Mutations in a minibinder designed against RelE

The target was RelE, the cytotoxic translational repressor of a toxin-antitoxin system from Pseudomonadota: MLFMHTVVETPEYLSAAKKAGMTDGEREAAVEFLANNPDAGDIIPGTGGCRKVRIAKEGKGKSGGYRVITFYTMEDEPVFLLTVISKGKQANLTAAQKSDLKKGKGK

The starting design was a 93-residue minibinder: MYRVFRLEVKDDDDLDDEDIKKLIKVIYDMFFVFHREFLKKFEEYRKKGNIKKFEEVLEKAKKELIKQVKELIKKSGADNKGIFFSVTSYKNN

Computed backbone of the complex, before any changes:
Amino acid sequence: MLFMHTVVETPEYLSAAKKAGMTDGEREAAVEFLANNPDAGDIIPGTGGCRKVRIAKEGKGKSGGYRVITFYTMEDEPVFLLTVISKGKQANLTAAQKSDLKKGKGK
Amino acid sequence: MYRVFRLEVKDDDDLDDEDIKKLIKVIYDMFFVFHREFLKKFEEYRKKGNIKKFEEVLEKAKKELIKQVKELIKKSGADNKGIFFSVTSYKNN
Repeated sequence: MLFMHTVVETPEYLSAAKKAGMTDGEREAAVEFLANNPDAGDIIPGTGGCRKVRIAKEGKGKSGGYRVITFYTMEDEPVFLLTVISKGKQANLTAAQKSDLKKGKGK
Repeated sequence: MYRVFRLEVKDDDDLDDEDIKKLIKVIYDMFFVFHREFLKKFEEYRKKGNIKKFEEVLEKAKKELIKQVKELIKKSGADNKGIFFSVTSYKNN
């Protein structure tokens, strides 16, 4: 009945969220969504299993929001928030960013 | 119910520091241990129907984890680097 997940807000994610202008409310909403939907989003090729999850910007629909990069492998592991990009600043990860994600994942 | 582990490094330049990266990795290992113990306890108390007791045990365990992380940061010499750790619990809808 109760669904119980852990979300980890990493230092890199928090830095990127600040630069992207994510509000406290937006970060809380992202955590709530991902805690309840840890396998949400699409697998990003070249990252060793990271996912890209669309998170709405306050006052905008999902089309005007953020792309949170997550890592989640199995039910007994946390969902890691690794970084975030704003649609208006960067539509997709670069090859260098994908390589960094593959190398820098914990575990 | 879900939990949020938040690990913040105030100075972005420190994110590239190899000693800080190693410290963060050890803190993540502590997260994993805590997380697994947590899931085991949650299931035990859920099966018994005693979620209130679980919440009491959880709060004590969270305080102990935070204390251990702070001690690790201090022992590593990084206690003046603006590294902050928190654990917050939220109820599901």

Every structure and binding effect described here was predicted by computation, not measured.

The site centered on the target's N-terminal strand. The binder's first strand lay alongside it, with Arg3, Phe5 and Leu7 making backbone hydrogen bonds to target His5, Val7 and Glu9. The binder's second helix covered the adjoining surface, from target Met4 and Val8 to the acidic loop residues Asp76 and Glu77 and their neighbors Pro78 and Phe80. At one end, binder Asp12 reached Ser15 and Lys19 on a target helix. Each mutant was made from, and compared with, the best design so far, called the incumbent.

F32R, in the binder's second helix, ranked about level with the starting design. Phe32 had rested against target Glu77, Pro78 and Phe80. Arginine formed a salt bridge with Glu77 and still touched Phe80, but left Pro78. Other contacts shifted too, including the loss of the backbone hydrogen bond between binder Arg3 and target His5, so gains and losses may have canceled. The mutation was not kept.

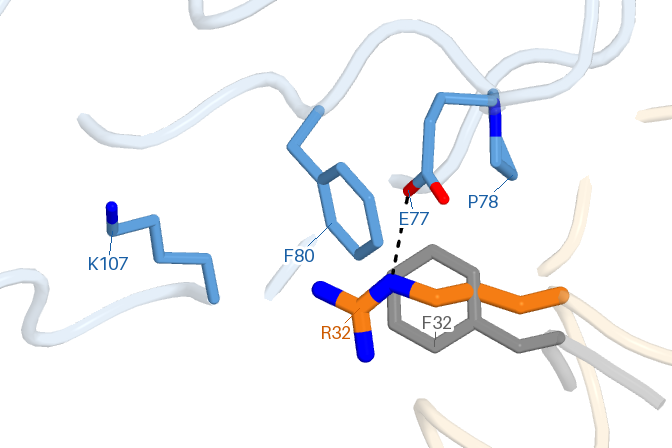
F32R is shown beside target Glu77, Pro78, Phe80 and Lys107, with the old side chain gray, the new one orange and the target residues blue. In every panel, a dashed line is a polar contact in that particular model; some don't hold up in repeat predictions, and the text doesn't count them.

F32P made the design far less likely to bind, by the model. No reliable placement on the target emerged, so there were no new contacts to inspect. Proline lacks the amide hydrogen that helical hydrogen bonding requires, and it probably distorted a helix that supplied much of the interface.

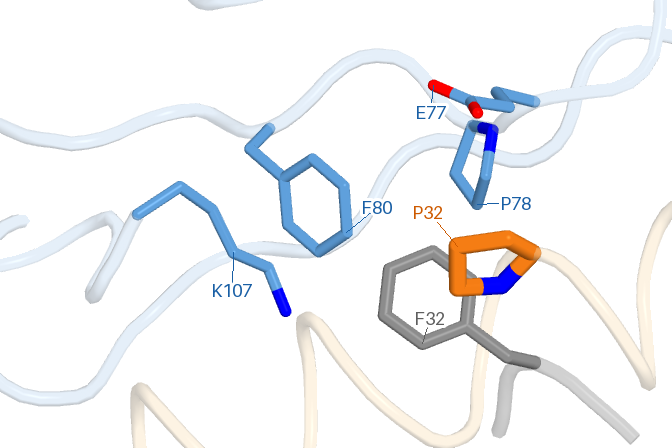
F32P is shown with target Glu77, Pro78, Phe80 and Lys107.

F38V, farther along that helix, was predicted to be harmless. The phenylalanine ring had leaned on target Met4, which the shorter valine only grazed. Other binder residues also covered Met4, which may explain why the ring was dispensable. A tie did not displace the incumbent, so Phe38 stayed.

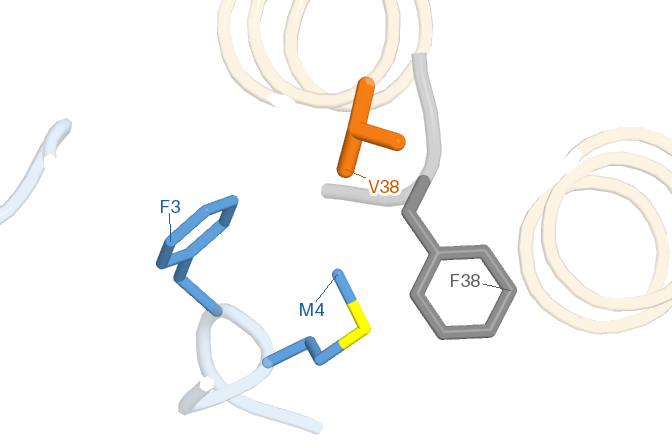
F38V is shown with target Phe3 and Met4.

L7Y, in the binder's first strand, ranked far worse. Leu7 had hydrogen-bonded through its backbone to target Glu9 and fitted against Pro11, whereas the mutant could not be placed with confidence. A plausible reading is that the rigid ring needed more room than the paired strands could give it.

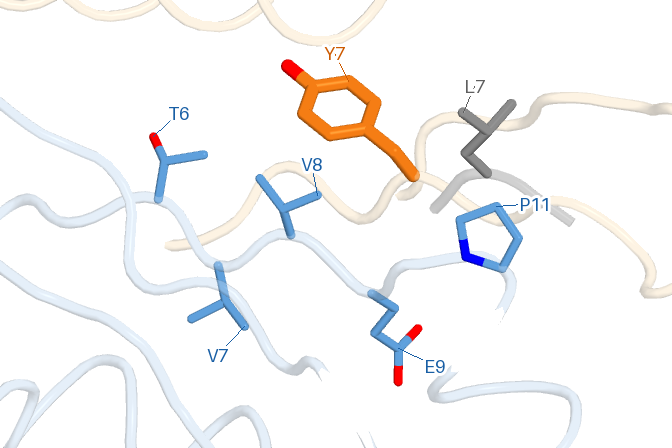
L7Y is laid onto the earlier design's pose, with target Thr6, Val7, Val8, Glu9 and Pro11.

With L7V, predicted binding hardly changed, and the incumbent stood. Valine preserved both the backbone bond to target Glu9 and the contact with Pro11. Its branched side chain suits a strand, and the position evidently did not need leucine's full length.

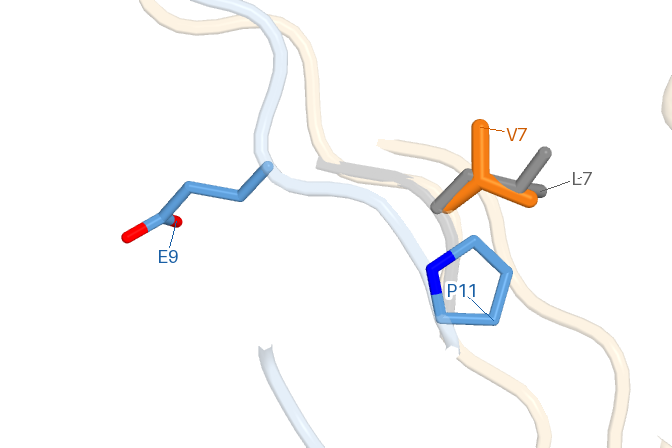
L7V is shown with target Glu9 and Pro11.

F54L, in the binder's third helix, was expected to bind about as well as the incumbent and was set aside. Phe54 had reached target Met4, while leucine made no consistent contact with the target. As at binder position 38, one contact with Met4 seemed expendable.

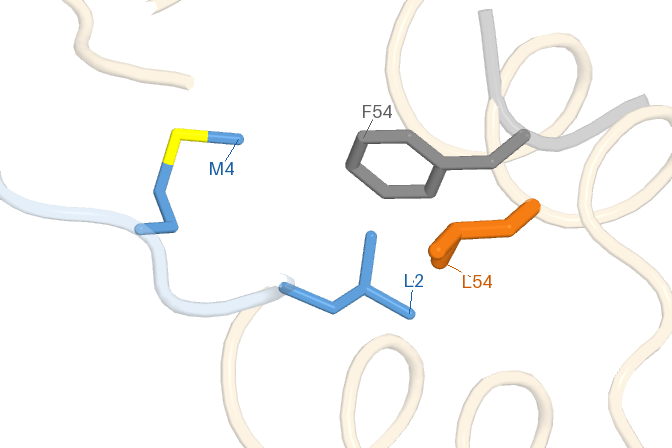
F54L is shown with target Leu2 and Met4.

L7W was predicted to destabilize the complex severely. Where leucine had met target Glu9 and Pro11, tryptophan left the whole binding arrangement uncertain. Taken with tyrosine and valine, this suggested a size limit at binder position 7, with room for a modest aliphatic group but not an aromatic ring.

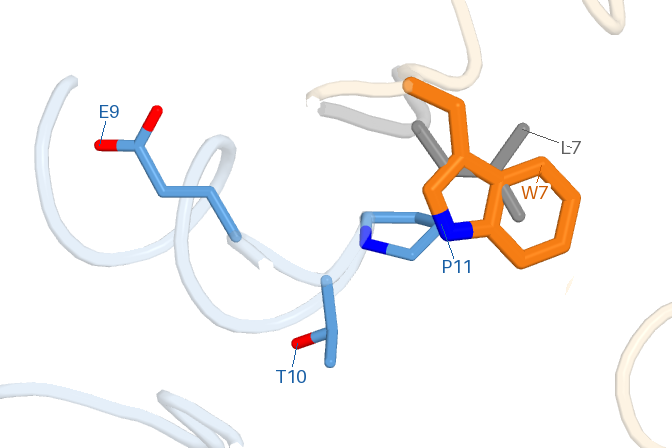
L7W is shown with target Glu9, Thr10 and Pro11.

M1Y left the ranking essentially unchanged. Binder Met1 had touched target Met4. Tyrosine kept that contact, reached Leu2 and made a backbone hydrogen bond to Phe3. Chain ends are often mobile, so extra contacts between them may have been worth little. The starting design remained the incumbent.

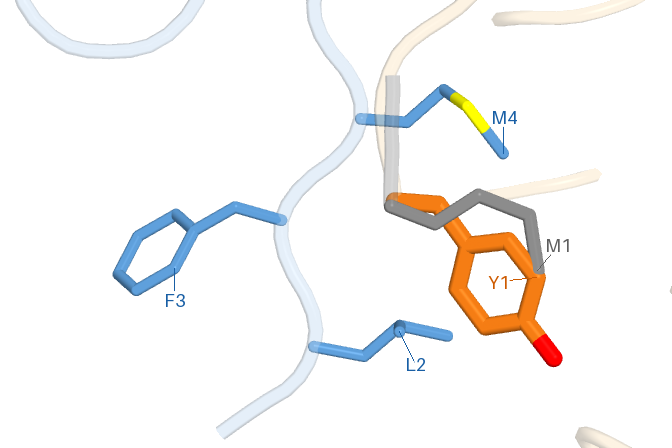
M1Y is shown with target Leu2, Phe3 and Met4.

R3I, in the binder's first strand, was expected to give a far stronger binder. Like arginine, isoleucine lay against target Met4 and made backbone hydrogen bonds to His5 and Val7, although it gave up a hydrogen bond to Thr6. Nearby, binder Met1 gained backbone bonds to target Phe3 and His5, lengthening the strand pairing. Binder His35 moved its backbone-directed hydrogen bond from target Asp76 to Glu75, and binder Met1 and Phe38 lost contact with target Met4. Removing a long, charged side chain, which is costly to shield from water, probably let the strands settle together. This mutant became the incumbent.

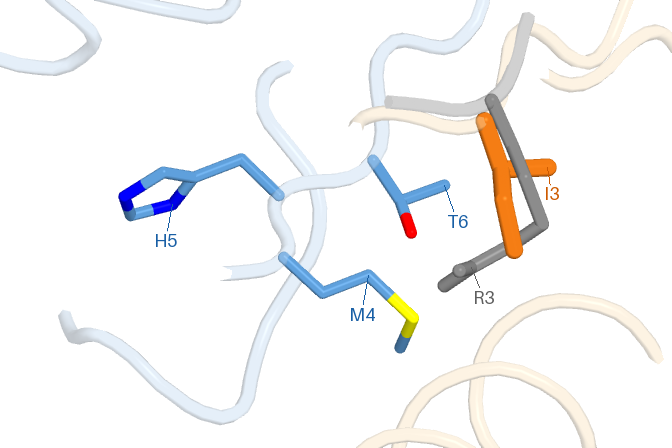
R3I is shown with target Met4, His5 and Thr6.

F32R, now made alongside Ile3, was predicted to stabilize the complex. In this incumbent, Phe32 had touched target Glu77, Pro78, Phe80 and Lys107. Arginine formed a salt bridge with Glu77 and this time stayed against both Pro78 and Phe80. Binder Lys25 also gained hydrogen bonds to the backbone of target Gly104 and Lys107, and binder Leu15 reached target Glu12. Arginine's charged tip and hydrocarbon stem plausibly suited a patch that was part acidic and part nonpolar. The same mutation had been neutral in the starting design, so its value depended on the residue at binder position 3. The design carrying R3I and F32R became the incumbent.

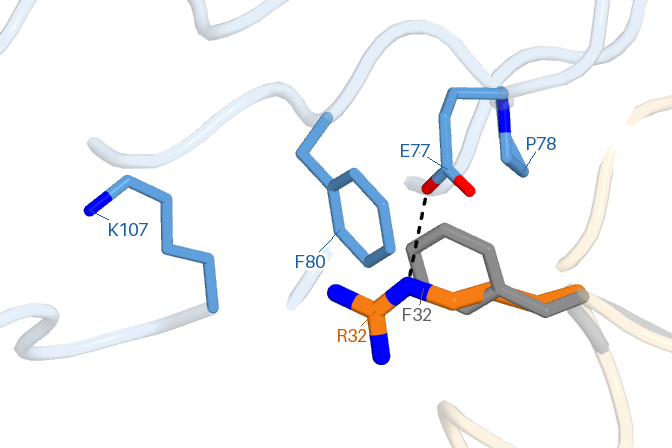
F32R is shown with target Glu77, Pro78, Phe80 and Lys107.

F5E was neither more nor less likely to bind, by the model, and was not kept. Binder Phe5 had covered target Thr6 and Val8. Glutamate lost Val8 but retained Thr6 and the backbone hydrogen bonds to Val7 and Glu9. That so different a side chain was tolerated suggested that this position contributed mainly through its backbone.

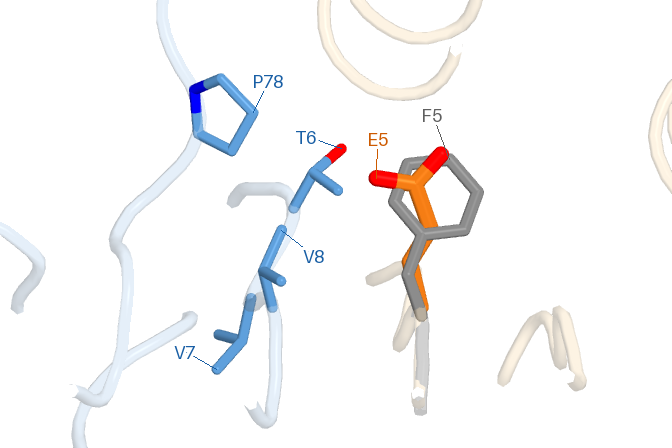
F5E is shown with target Thr6, Val7, Val8 and Pro78.

R36K, in the binder's second helix, ranked alongside the incumbent without replacing it. Arg36 had made a salt bridge with target Glu77, rested on Asp76 and hydrogen-bonded to the Asp76 backbone. Lysine kept all but that hydrogen bond. Either positive side chain appeared to serve beside the acidic loop.

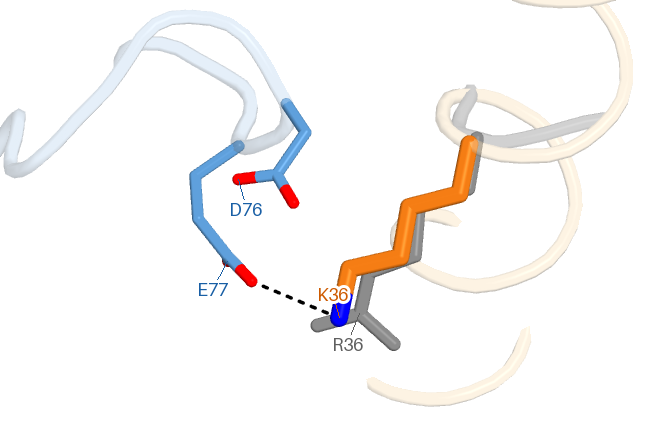
R36K is shown with target Asp76 and Glu77.

F84Y was predicted to be harmless but brought no gain. Position 84 lay in the binder's second strand, where neither ring made lasting contact with the target, so the added hydroxyl presumably had nothing to offer the interface. Phe84 was retained.

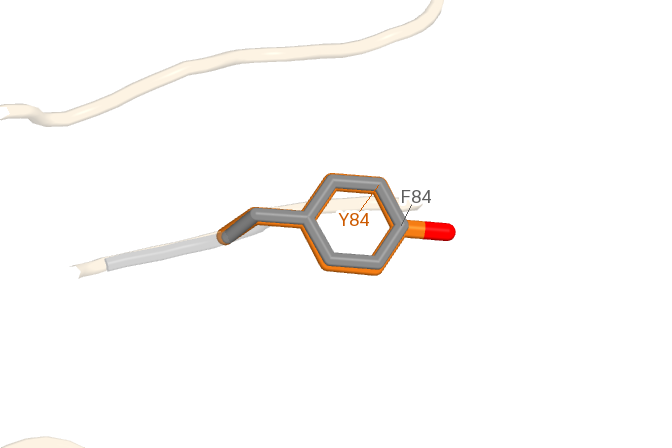
F84Y is shown with no target residue near enough to be drawn.

D12Y, in the binder's first helix, had little effect on the predicted stability of the complex and was not carried forward. Aspartate had hydrogen-bonded to target Ser15 and formed a salt bridge with Lys19. Tyrosine instead lay against target Pro11 and Glu12, which binder Leu15 no longer touched. Binder Asp13 took over the bonds to Ser15 and Lys19, and this exchange of roles probably accounted for the even result.

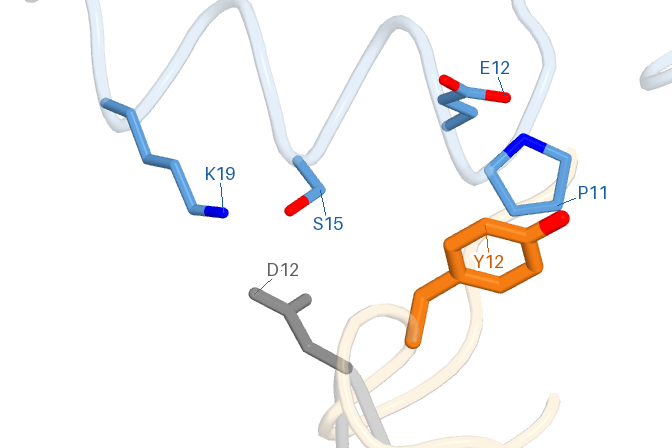
D12Y is shown with target Pro11, Glu12, Ser15 and Lys19.

F42Y ranked no better and no worse, leaving the incumbent in place. Binder Phe42 had spread across target Met1, Leu2, Phe3 and Met4, while tyrosine touched only Phe3 and Met4. Binder Tyr28 also gained a contact with target Val8. Covering the very tip of the target chain seemed to matter little.

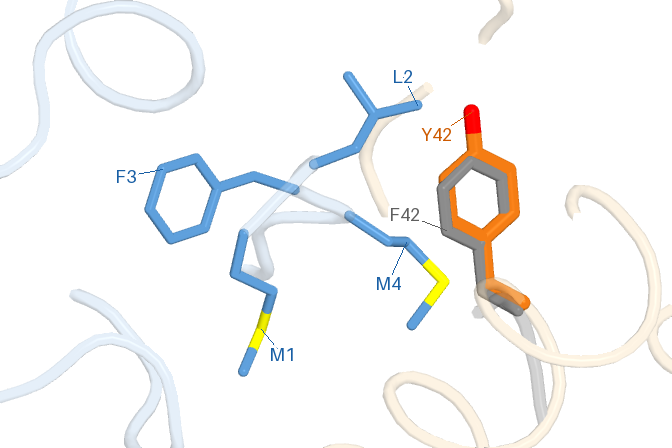
F42Y is shown with target Met1, Leu2, Phe3 and Met4.

For E8Q, the prediction was a binder of similar strength, and the mutation was dropped. Glutamate and glutamine both rested against target Leu14. The starting design's salt bridge from binder Glu8 to target Lys18 was already absent in the incumbent, so removing the charge probably had little to disrupt.

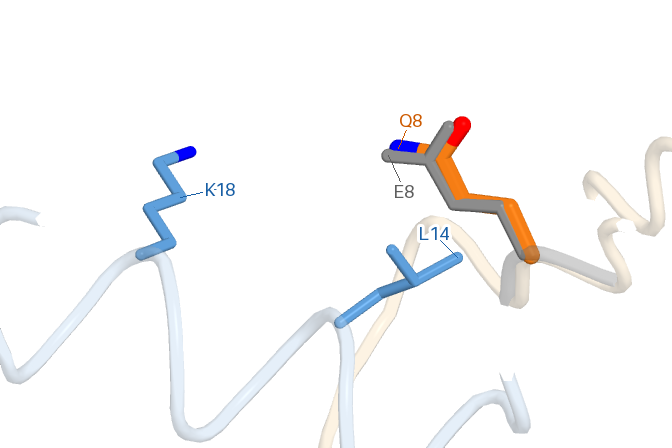
E8Q is shown with target Leu14 and Lys18.

I3H ranked about the same as the incumbent, which kept Ile3. Histidine preserved the contact with target Met4 and the backbone bonds to His5 and Val7, although binder Lys25 lost its hold on target Gly104 and Lys107. Histidine is polar and not beta-branched, so the gain from R3I was hard to ascribe to isoleucine's particular chemistry. More likely it came from removing arginine, since both alternatives are shorter and largely uncharged.

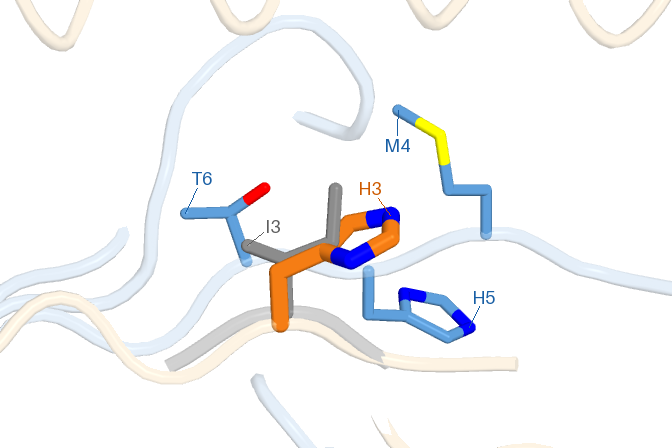
I3H is shown with target Met4, His5 and Thr6.

The best design overall carried R3I and F32R, ranked far better than the start and had a confidently predicted interface: MYIVFRLEVKDDDDLDDEDIKKLIKVIYDMFRVFHREFLKKFEEYRKKGNIKKFEEVLEKAKKELIKQVKELIKKSGADNKGIFFSVTSYKNN

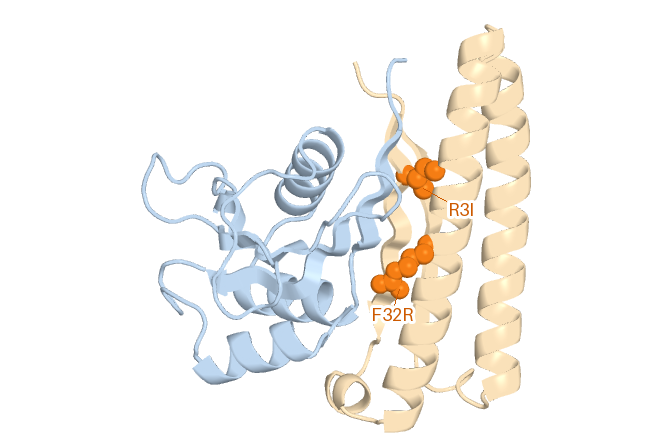
The whole final complex is shown with the target pale blue, the binder pale orange and the side chains changed by R3I and F32R as orange spheres.

The predictions favored a binder whose first strand paired with target Phe3 through Glu9, using the backbone of binder positions 1, 3, 5 and 7. Position 3 did best with a shorter, largely neutral side chain, either isoleucine or histidine. Position 7 suited leucine or valine beside target Pro11, while positions 1, 5 and 8 tolerated the replacements tried.

The binder's second helix carried most of the remaining interface. With Ile3 in place, the predictions favored arginine at position 32, pairing with target Glu77 while lying against Pro78 and Phe80, and accepted arginine or lysine at position 36. Binder Tyr28, Phe31 and His35 also lined this surface, but their requirements were not tested. Around target Met4, binder positions 38, 42 and 54 each tolerated a smaller nonpolar residue or a similar ring. What the predictions disfavored was arginine at binder position 3, a bulky aromatic at position 7 and proline within the helix at position 32.